Nanobody mutations against a GSKIP domain-containing protein

The target is a GSKIP domain-containing protein from the fungal order Hymenochaetales, and the sequence used here may be just one domain of it. The binder is a nanobody.

Target sequence: MSSPSSRNSPTFFRDELKRALEEQTFGIASYTLGHSTAFEASARVTLLEGVEVDIILSIRGFQALHSSSSSTSTSIGSTSSTVSVDPDAYFETVDTLLQHLSPLYAAKRTETLFAKLMA

Starting nanobody: QVQLVESGGGLVQAGGSLRLSCAASGSVGRILVAGWYRQAPGKQRELVATIIDDGITKYADSVKGRFTISRDNAKNTVYLQMNSLKPEDTAVYYCRHIIRRGSDENDYWGQGTQVTVSS

Co-folded model of the target and the binder:
């Protein structure tokens, strides 16, 4: 029933991003909201794979970027994640973004959907 | 405003086949998960087949190998192909869809279609 549809609200994107990520806690390790403006909001998300990504919501939709505080992208050791981030991809919903981004999220989502019909 | 209408039920001899259809009418959003249930007289309703939006399926042991669930997104229709039918399959069959529109998820049921398998 919440409808914070006013686009001149300074918290519109933050509130929408928070609500969207709260719905995804079954399939991510954690999230922390970052900065927001009238035009966008960000959150740092720890995926089940152990990788941190930044998810940004704006009028263009949801996008993911590698966390800027993690500078291990060129490592040849065993520190790399199997998560691939395309910073030019935009998604209408956070669940489609996470399905693209995180195989473990996708597996948990499948389990959750089957469980909806068992309840 | 979504209505689910089952069709394709009827009387069939043991060993025969039927194909049930569940057509969604109205302003249909994204079908996240759909399933077929059955209820024989005096028994509890049971889930026999499930399909989620990426096409992954799951079946009850009693129908595995004989029943196939499928979906046609262009027609907003979910099917249950029932082969090698047994008298024990006699029941009213119901379809169920969990549909997302925006941030809302809604649970819809069809009215049921009778399947009778004679020995």
């Amino acid at each position: 029933m919440s409808s914070p549809s006013s686009r001149n609200s300074p918290t519109f994107f933050r509130d929408e991003l928070k609500r969207a990520l709260e719905e995804q806690t079954f399939g991510i390790a954690s999230y922390t909201l970052g900065h927001s403006t009238a035009f966008e909001a960000s959150a740092r998300v720890t995926l089940l794979e152990g990788v941190e990504v930044d998810i940004i919501l704006s009028i263009r939709g949801f996008q993911a970027l590698h966390s800027s505080s993690s500078s291990t992208s060129t490592s040849i050791g065993s520190t790399s994640s199997t998560v691939s981030v395309d910073p030019d991809a935009y998604f209408e919903t956070v669940d489609t973004l996470l399905q693209h981004l995180s195989p473990l999220y996708a597996a948990k989502r499948t389990e959750t959907l089957f469980a909806k019909l068992m309840a | 405003q979504v209505q689910l209408v089952e069709s394709g039920g009827g009387l069939v001899q043991a060993g025969g086949s039927l194909r049930l259809s569940c057509a969604a009418s109205g302003s249909v959003g994204r079908i996240l998960v759909a399933g077929w249930y059955r209820q024989a007289p005096g028994k509890q309703r049971e889930l026999v087949a499930t399909i989620i939006d990426d096409g992954i399926t799951k079946y009850a042991d009693s129908v595995k190998g004989r029943f196939t669930i499928s979906r046609d997104n262009a027609k907003n229709t979910v099917y249950l192909q029932m082969n090698s039918l047994k008298p024990e399959d006699t029941a009213v069959y119901y379809c169920r869809h969990i549909i997302r529109r925006g941030s809302d998820e809604n649970d819809y049921w069809g009215q049921g279609t009778q399947v009778t398998v004679s020995s």

The site is mostly helical. Near the target's C terminus, Leu113, Phe114 and Leu117 form a hydrophobic patch, with charged Asp95, Arg109 and Lys116 nearby. The starting nanobody meets it with all three CDR loops and part of the framework. Numbering runs sequentially along each chain and follows no antibody scheme.

Nothing here is measured in a lab: every structure is predicted, and each effect is called from that prediction. Each mutant is compared with the parent sequence, meaning the best design up to that point.

R100K ranks better. In CDR3, Arg100 forms a salt bridge with target Asp95 but also lies near the like-charged target Arg109. Lys100 pairs with target Glu23 instead. Keeping a salt bridge while escaping the repulsion probably accounts for the gain, and R100K enters the parent sequence.

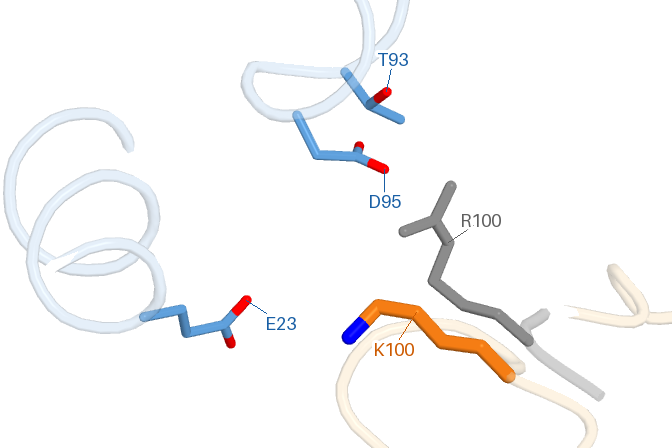
R100K with target Glu23, Thr93 and Asp95; close-ups show the old side chain in gray, the new in orange and target residues in blue. Each close-up shows one of several predicted models, with close polar atoms joined by dashes; the discussion ignores those that don't recur across predictions.

R96Y is predicted to weaken binding. Arg96, at the base of CDR3, rests against target Leu117 and hydrogen-bonds to its backbone. Tyrosine keeps only the packing, while binder Leu32 and Ile98 lose their contacts with target Leu113 and Leu117. The ring seems a poor substitute for a flexible hydrogen-bond donor.

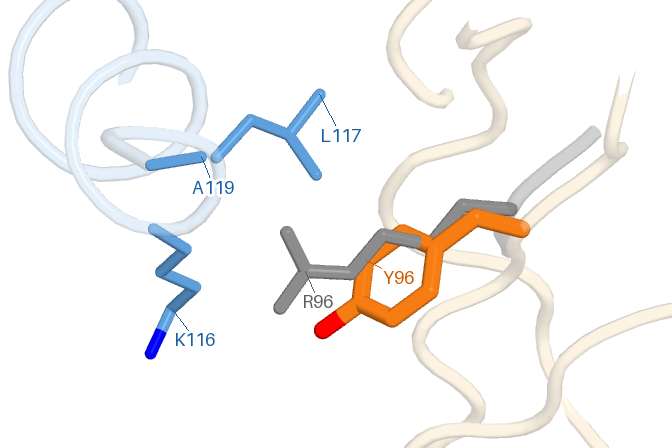
R96Y with target Lys116, Leu117 and Ala119.

With R96W and S103L, predicted affinity is lower. Trp96 also touches target Leu117 without the hydrogen bond, and Leu103 in CDR3 settles against target Arg19. Binder Val33 and Leu47 come off Leu117, and binder Tyr37 moves its hydrogen bond from that residue's backbone to target Met118. The result resembles R96Y, although S103L may contribute.

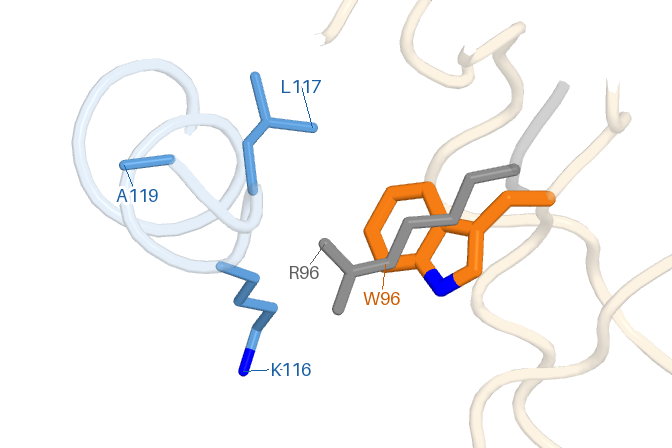
R96W with target Lys116, Leu117 and Ala119.

The CDR2 pair T50I and D53E ranks about the same, and the parent sequence stays. Ile50 keeps threonine's contacts with target Phe114 and Leu117 and adds Met118, while binder Leu47 shifts from Leu117 to Met118. Glu53, like aspartate, pairs with target Arg109 and lies near the like-charged target Asp95. The chemistry changes little overall.

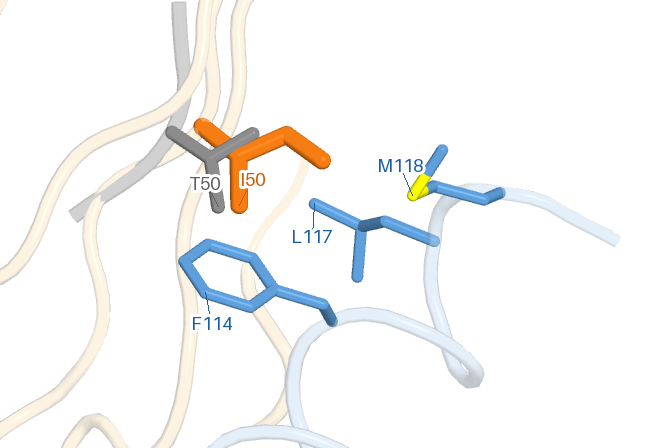
T50I with target Phe114, Leu117 and Met118.

A34F ranks worse. This CDR1 position only grazes target Leu117, as either alanine or phenylalanine, and binder Ile98 now loses its contact with that leucine. The added bulk may disturb neighboring binder residues while offering the target nothing.

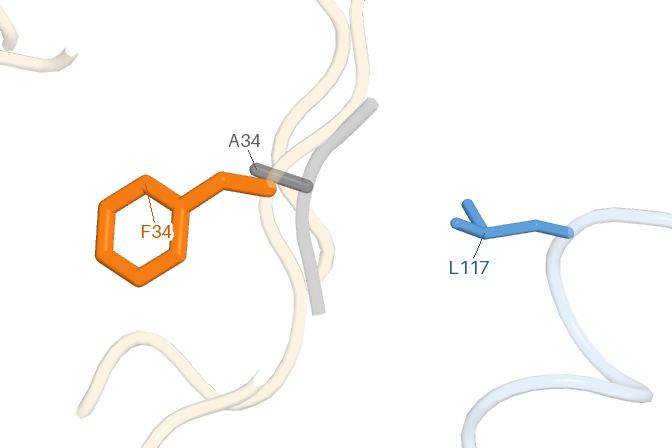
A34F with target Leu117.

Together, V33I and S103D lower predicted affinity. Val33 in CDR1 lies against target Leu113 and Leu117, and isoleucine also reaches Phe114. Asp103 gains a salt bridge with target Arg19 but brings negative charge close to target Glu23. Repulsion there or crowding at position 33 could outweigh the new contacts.

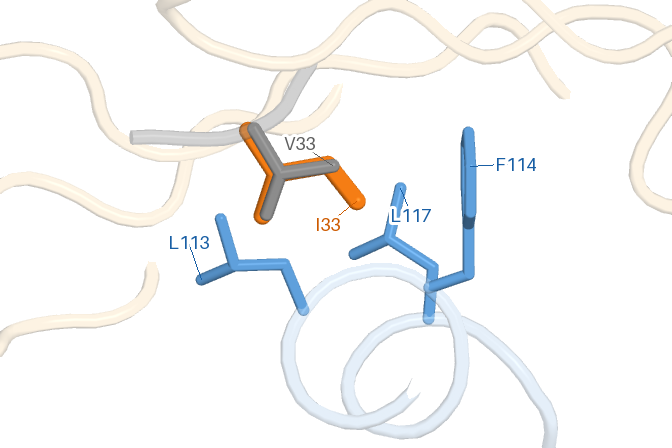
V33I with target Leu113, Phe114 and Leu117.

The mutant carrying G35I and S103G ranks far worse. Ile35 in CDR1 presses against target Leu117, which glycine only brushes, and Gly103 gives up a faint contact with target Arg19. Binder Tyr37 loses its hydrogen bond to the Leu117 backbone, and binder Arg96 and Ile98 no longer pack there. Isoleucine may fill space that Leu117 needs, though its effect is not isolated.

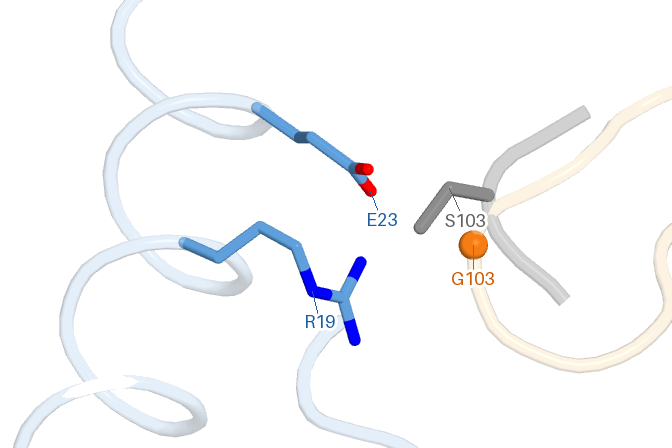
S103G with target Arg19 and Glu23.

Three CDR1 mutations, R30Y, L32Y and V33I, are predicted to weaken binding greatly. In the parent sequence, Arg30 pairs with target Asp95, despite lying near target Arg109, whereas Tyr30 finds no lasting partner. Tyr32 stays on target Leu113, and Ile33 adds target Lys116 to valine's contacts. Binder Lys100 also loses its salt bridge with target Glu23, so lost charge pairing is a plausible cause.

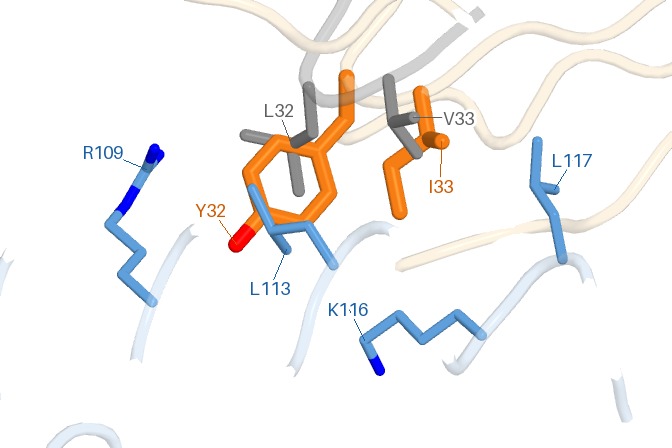
V33I and L32Y with target Arg109, Leu113, Lys116 and Leu117.

For V33L, T50Y and R96Y combined, predicted affinity is much lower. The nanobody cannot be placed reliably on the target, so the new contacts are unknown. All three original residues touch target Leu117, and bulkier groups around it may not fit. R96Y is already unfavorable alone.

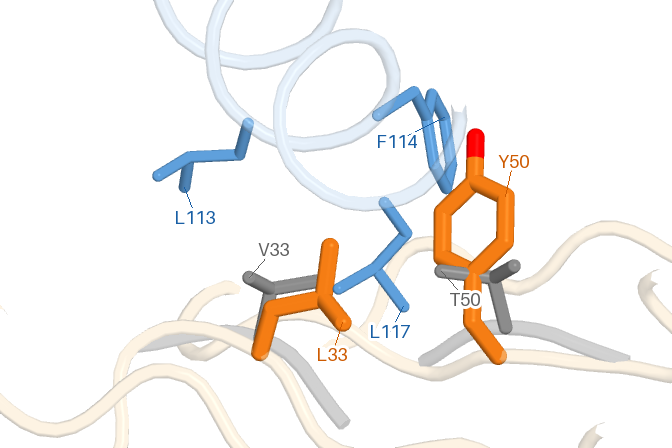
T50Y and V33L with target Leu113, Phe114 and Leu117, the mutant overlaid on the parent's pose.

K58F with R96M ranks far worse. Phe58 in CDR2 lies against target Phe114, as lysine does, but binder Ile56 loses its contact there. Met96 cannot donate arginine's hydrogen bond and scarcely reaches target Leu117, which binder Ile98 also leaves. Both side chains are more hydrophobic, yet the patch ends up less well covered.

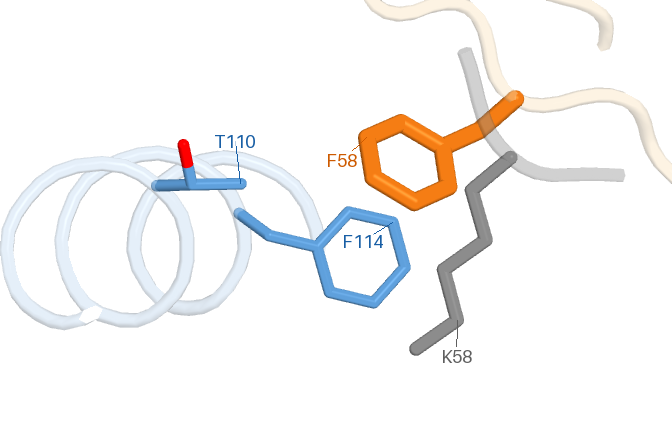
K58F with target Thr110 and Phe114.

A large drop in predicted affinity follows T50Y and I52M in CDR2. Tyr50 retains threonine's contacts with target Phe114 and Leu117. Met52 keeps isoleucine's contacts with target Thr110 and Leu113 but loses Phe114, as do binder Ile56 and Lys58, and binder Leu47 leaves Leu117. A new hydrogen bond from binder Arg96 to the backbone of target Lys116 apparently cannot offset the disrupted packing.

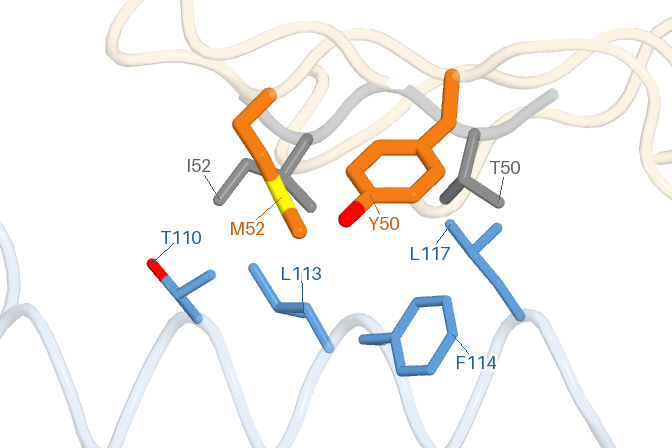
I52M and T50Y with target Thr110, Leu113, Phe114 and Leu117.

A34P, D54P and T57S together rank far worse, and no dependable binding arrangement emerges. The original residues only skim the target: Ala34 at Leu117, Asp54 at Gln99 and Thr110, and Thr57 at Phe114. Proline restricts the backbone and removes its amide hydrogen, so distortion of CDR1 or CDR2 is a likelier cause than lost contacts.

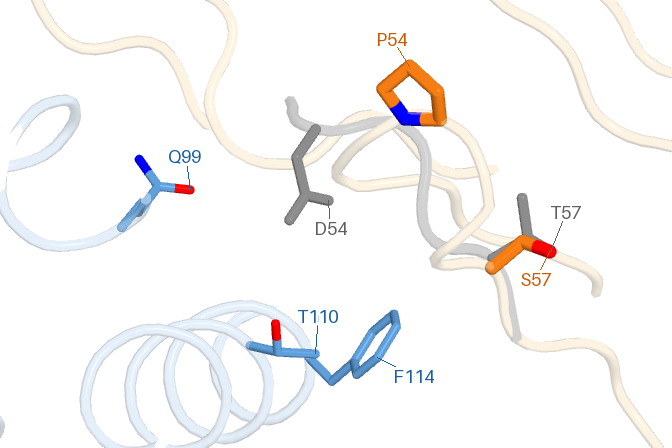
D54P and T57S with target Gln99, Thr110 and Phe114, the mutant overlaid on the parent's pose.

D53N lowers predicted affinity. Asparagine replaces the salt bridge to target Arg109 with a neutral hydrogen bond. It also removes the repulsion from target Asp95, and binder Asp54 gains a hydrogen bond to target Gln99. The charge pair appears to be worth more than both, which fits the tolerance of glutamate alongside T50I.

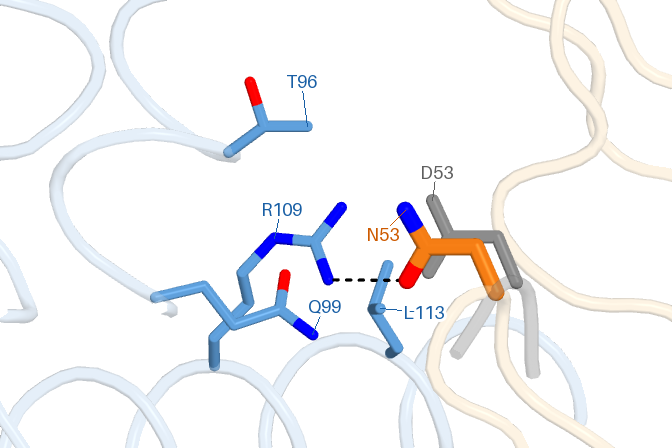
D53N with target Thr96, Gln99, Arg109 and Leu113.

A34S, D54I and R101F together are predicted to strengthen binding. Ser34 grazes target Leu117 as alanine does. Ile54 stays in faint touch with target Gln99 and loses aspartate's slight contact with target Thr110. Neither Arg101 nor Phe101 in CDR3 has a steady partner in this comparison. The contacts do not explain the gain, and all three mutations join the parent sequence.

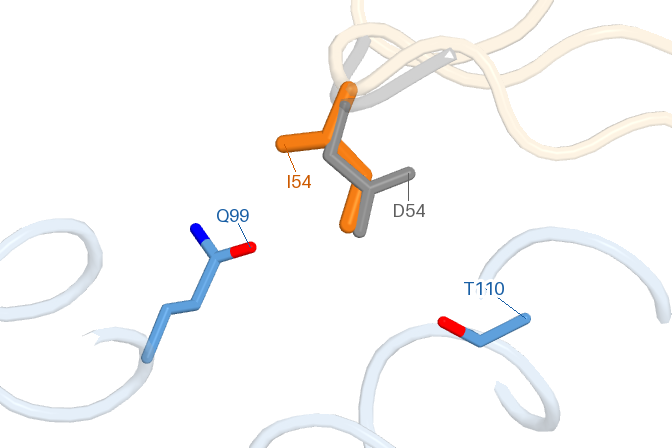
D54I with target Gln99 and Thr110.

The CDR3 mutations I98A and G102L rank better and are both carried forward. Ala98 keeps isoleucine's contact with target Lys116 but gives up Leu117. Leu102 nestles against target Glu23 and Phe26, where glycine has no stable contact. Binder Lys100 trades its salt bridge with Glu23 for packing there and a backbone hydrogen bond to Lys116. Binder Leu47 gains target Met118, while binder Glu105 loses its salt bridge to Lys116 and binder Ile56 leaves target Thr110.

Binder Phe101 now lies among target Gln24, Phe26, Asp95, Arg109 and Leu113, with its backbone hydrogen-bonded to Glu23. CDR3 seems to have resettled to bury its hydrophobic tip, a change that cannot be credited to either mutation alone.

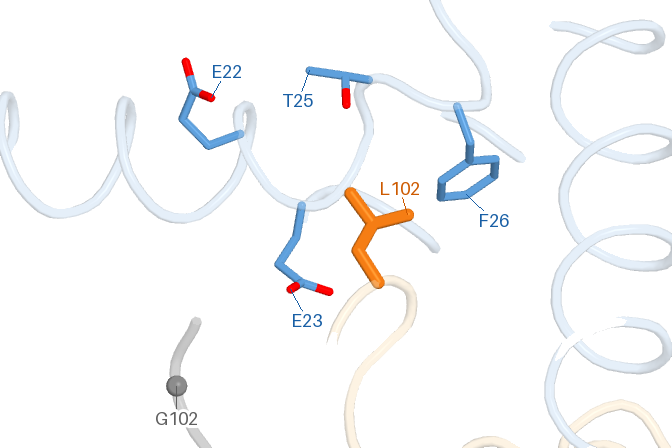
G102L with target Glu22, Glu23, Thr25 and Phe26, the old binder overlaid on the new pose.

Predicted affinity falls with R30N, K58R and F101S. Asn30 loses the salt bridge to target Asp95, while Arg58 stays on target Phe114 and gains one with target Glu111. Ser101 replaces the ring's broad packing with a glancing contact at target Glu23. Binder Lys100 and Leu102 leave Glu23, Leu102 reaches target Leu113, and binder Asp104 takes over from Lys100 in hydrogen-bonding to target Lys116. Losing the ring is a likely cause, but R30N may share it.

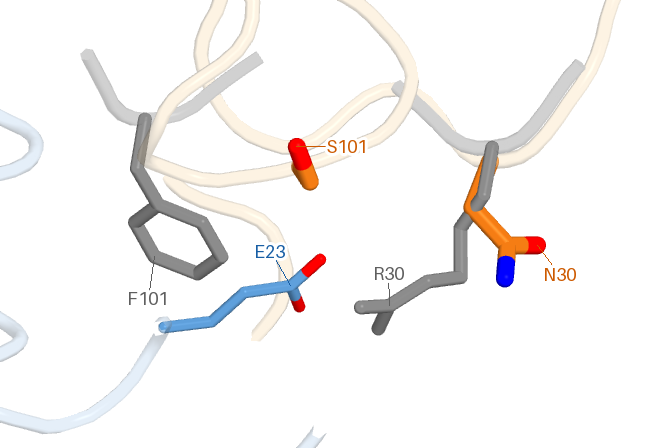
F101S and R30N with target Glu23, the old binder overlaid on the new pose.

V33R is predicted to weaken binding sharply. Arginine hydrogen-bonds to the backbone of target Leu113 and lies along target Lys116 and Leu117, but loses valine's packing against Leu113. Binder Leu47, Arg96 and Ala98 lose contacts with target Met118, Leu117 and Lys116, respectively. A long, charged side chain probably fits poorly in this hydrophobic center.

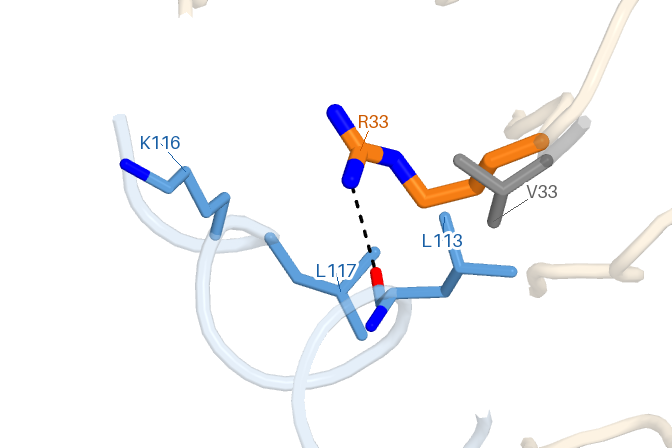
V33R with target Leu113, Lys116 and Leu117.

I56V with L102P ranks worse. Val56 in CDR2 still touches target Phe114, but Pro102 loses leucine's packing against target Glu23 and Phe26. Binder Lys100 loses its hold on Glu23 and target Lys116, and binder Leu32 leaves target Leu113, although binder Phe101 gains target Thr112. The contacts point mainly to proline reshaping CDR3, but I56V is not tested separately.

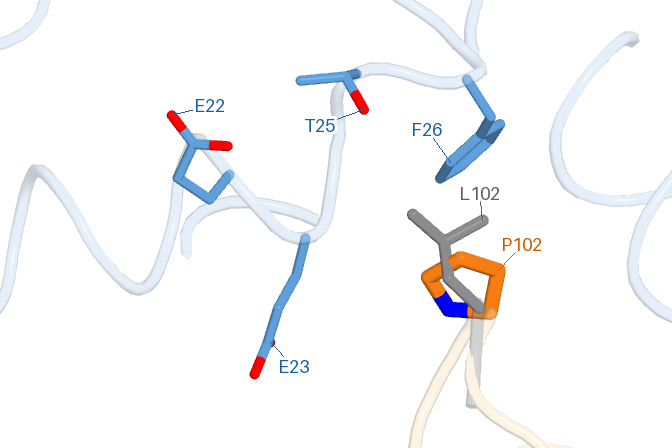
L102P with target Glu22, Glu23, Thr25 and Phe26.

The best design carries A34S, D54I, I98A, R100K, R101F and G102L. It ranks far better than the starting nanobody, and its interface is predicted with confidence.

Final sequence: QVQLVESGGGLVQAGGSLRLSCAASGSVGRILVSGWYRQAPGKQRELVATIIDIGITKYADSVKGRFTISRDNAKNTVYLQMNSLKPEDTAVYYCRHAIKFLSDENDYWGQGTQVTVSS

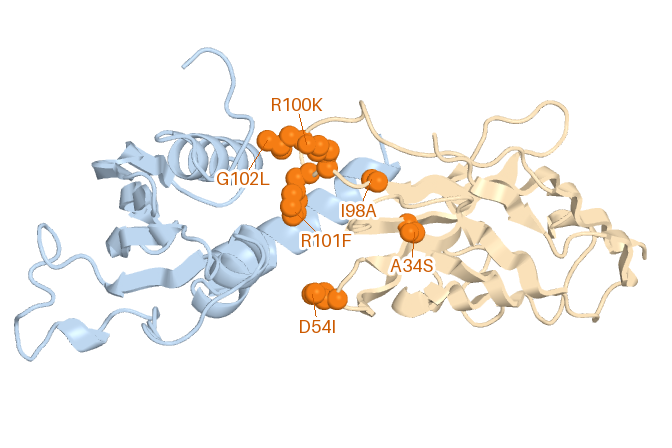
The whole final complex, with the target in pale blue, the binder in pale orange and side chains that differ from the start as orange spheres.

The predictions favor a binder that fits closely around target Leu113, Phe114 and Leu117. Compact aliphatic side chains at binder positions 33 and 52, threonine or possibly isoleucine at 50, and small residues at 34 and 35 suit this patch. Binder Leu32, Tyr37, Leu47, Ile56 and Lys58 complete the cover. Arginine is preferred at binder position 96, since every mutant replacing it ranks lower.

Around the patch, the predictions favor an acid at binder position 53 facing target Arg109 and, less certainly, arginine at 30 facing target Asp95. In CDR3 they favor lysine over arginine at 100 and, with alanine at 98, hydrophobic residues at 101 and 102 that reach target Phe26. In that arrangement, binder Asp104 and Asp107 pair with target Lys116.

The changes to avoid are added bulk around target Leu117, positive charge at binder position 33, loss of the acid at 53 and, tentatively, prolines at the loop positions tried. An extra contact seldom helps predicted affinity when neighboring residues lose theirs.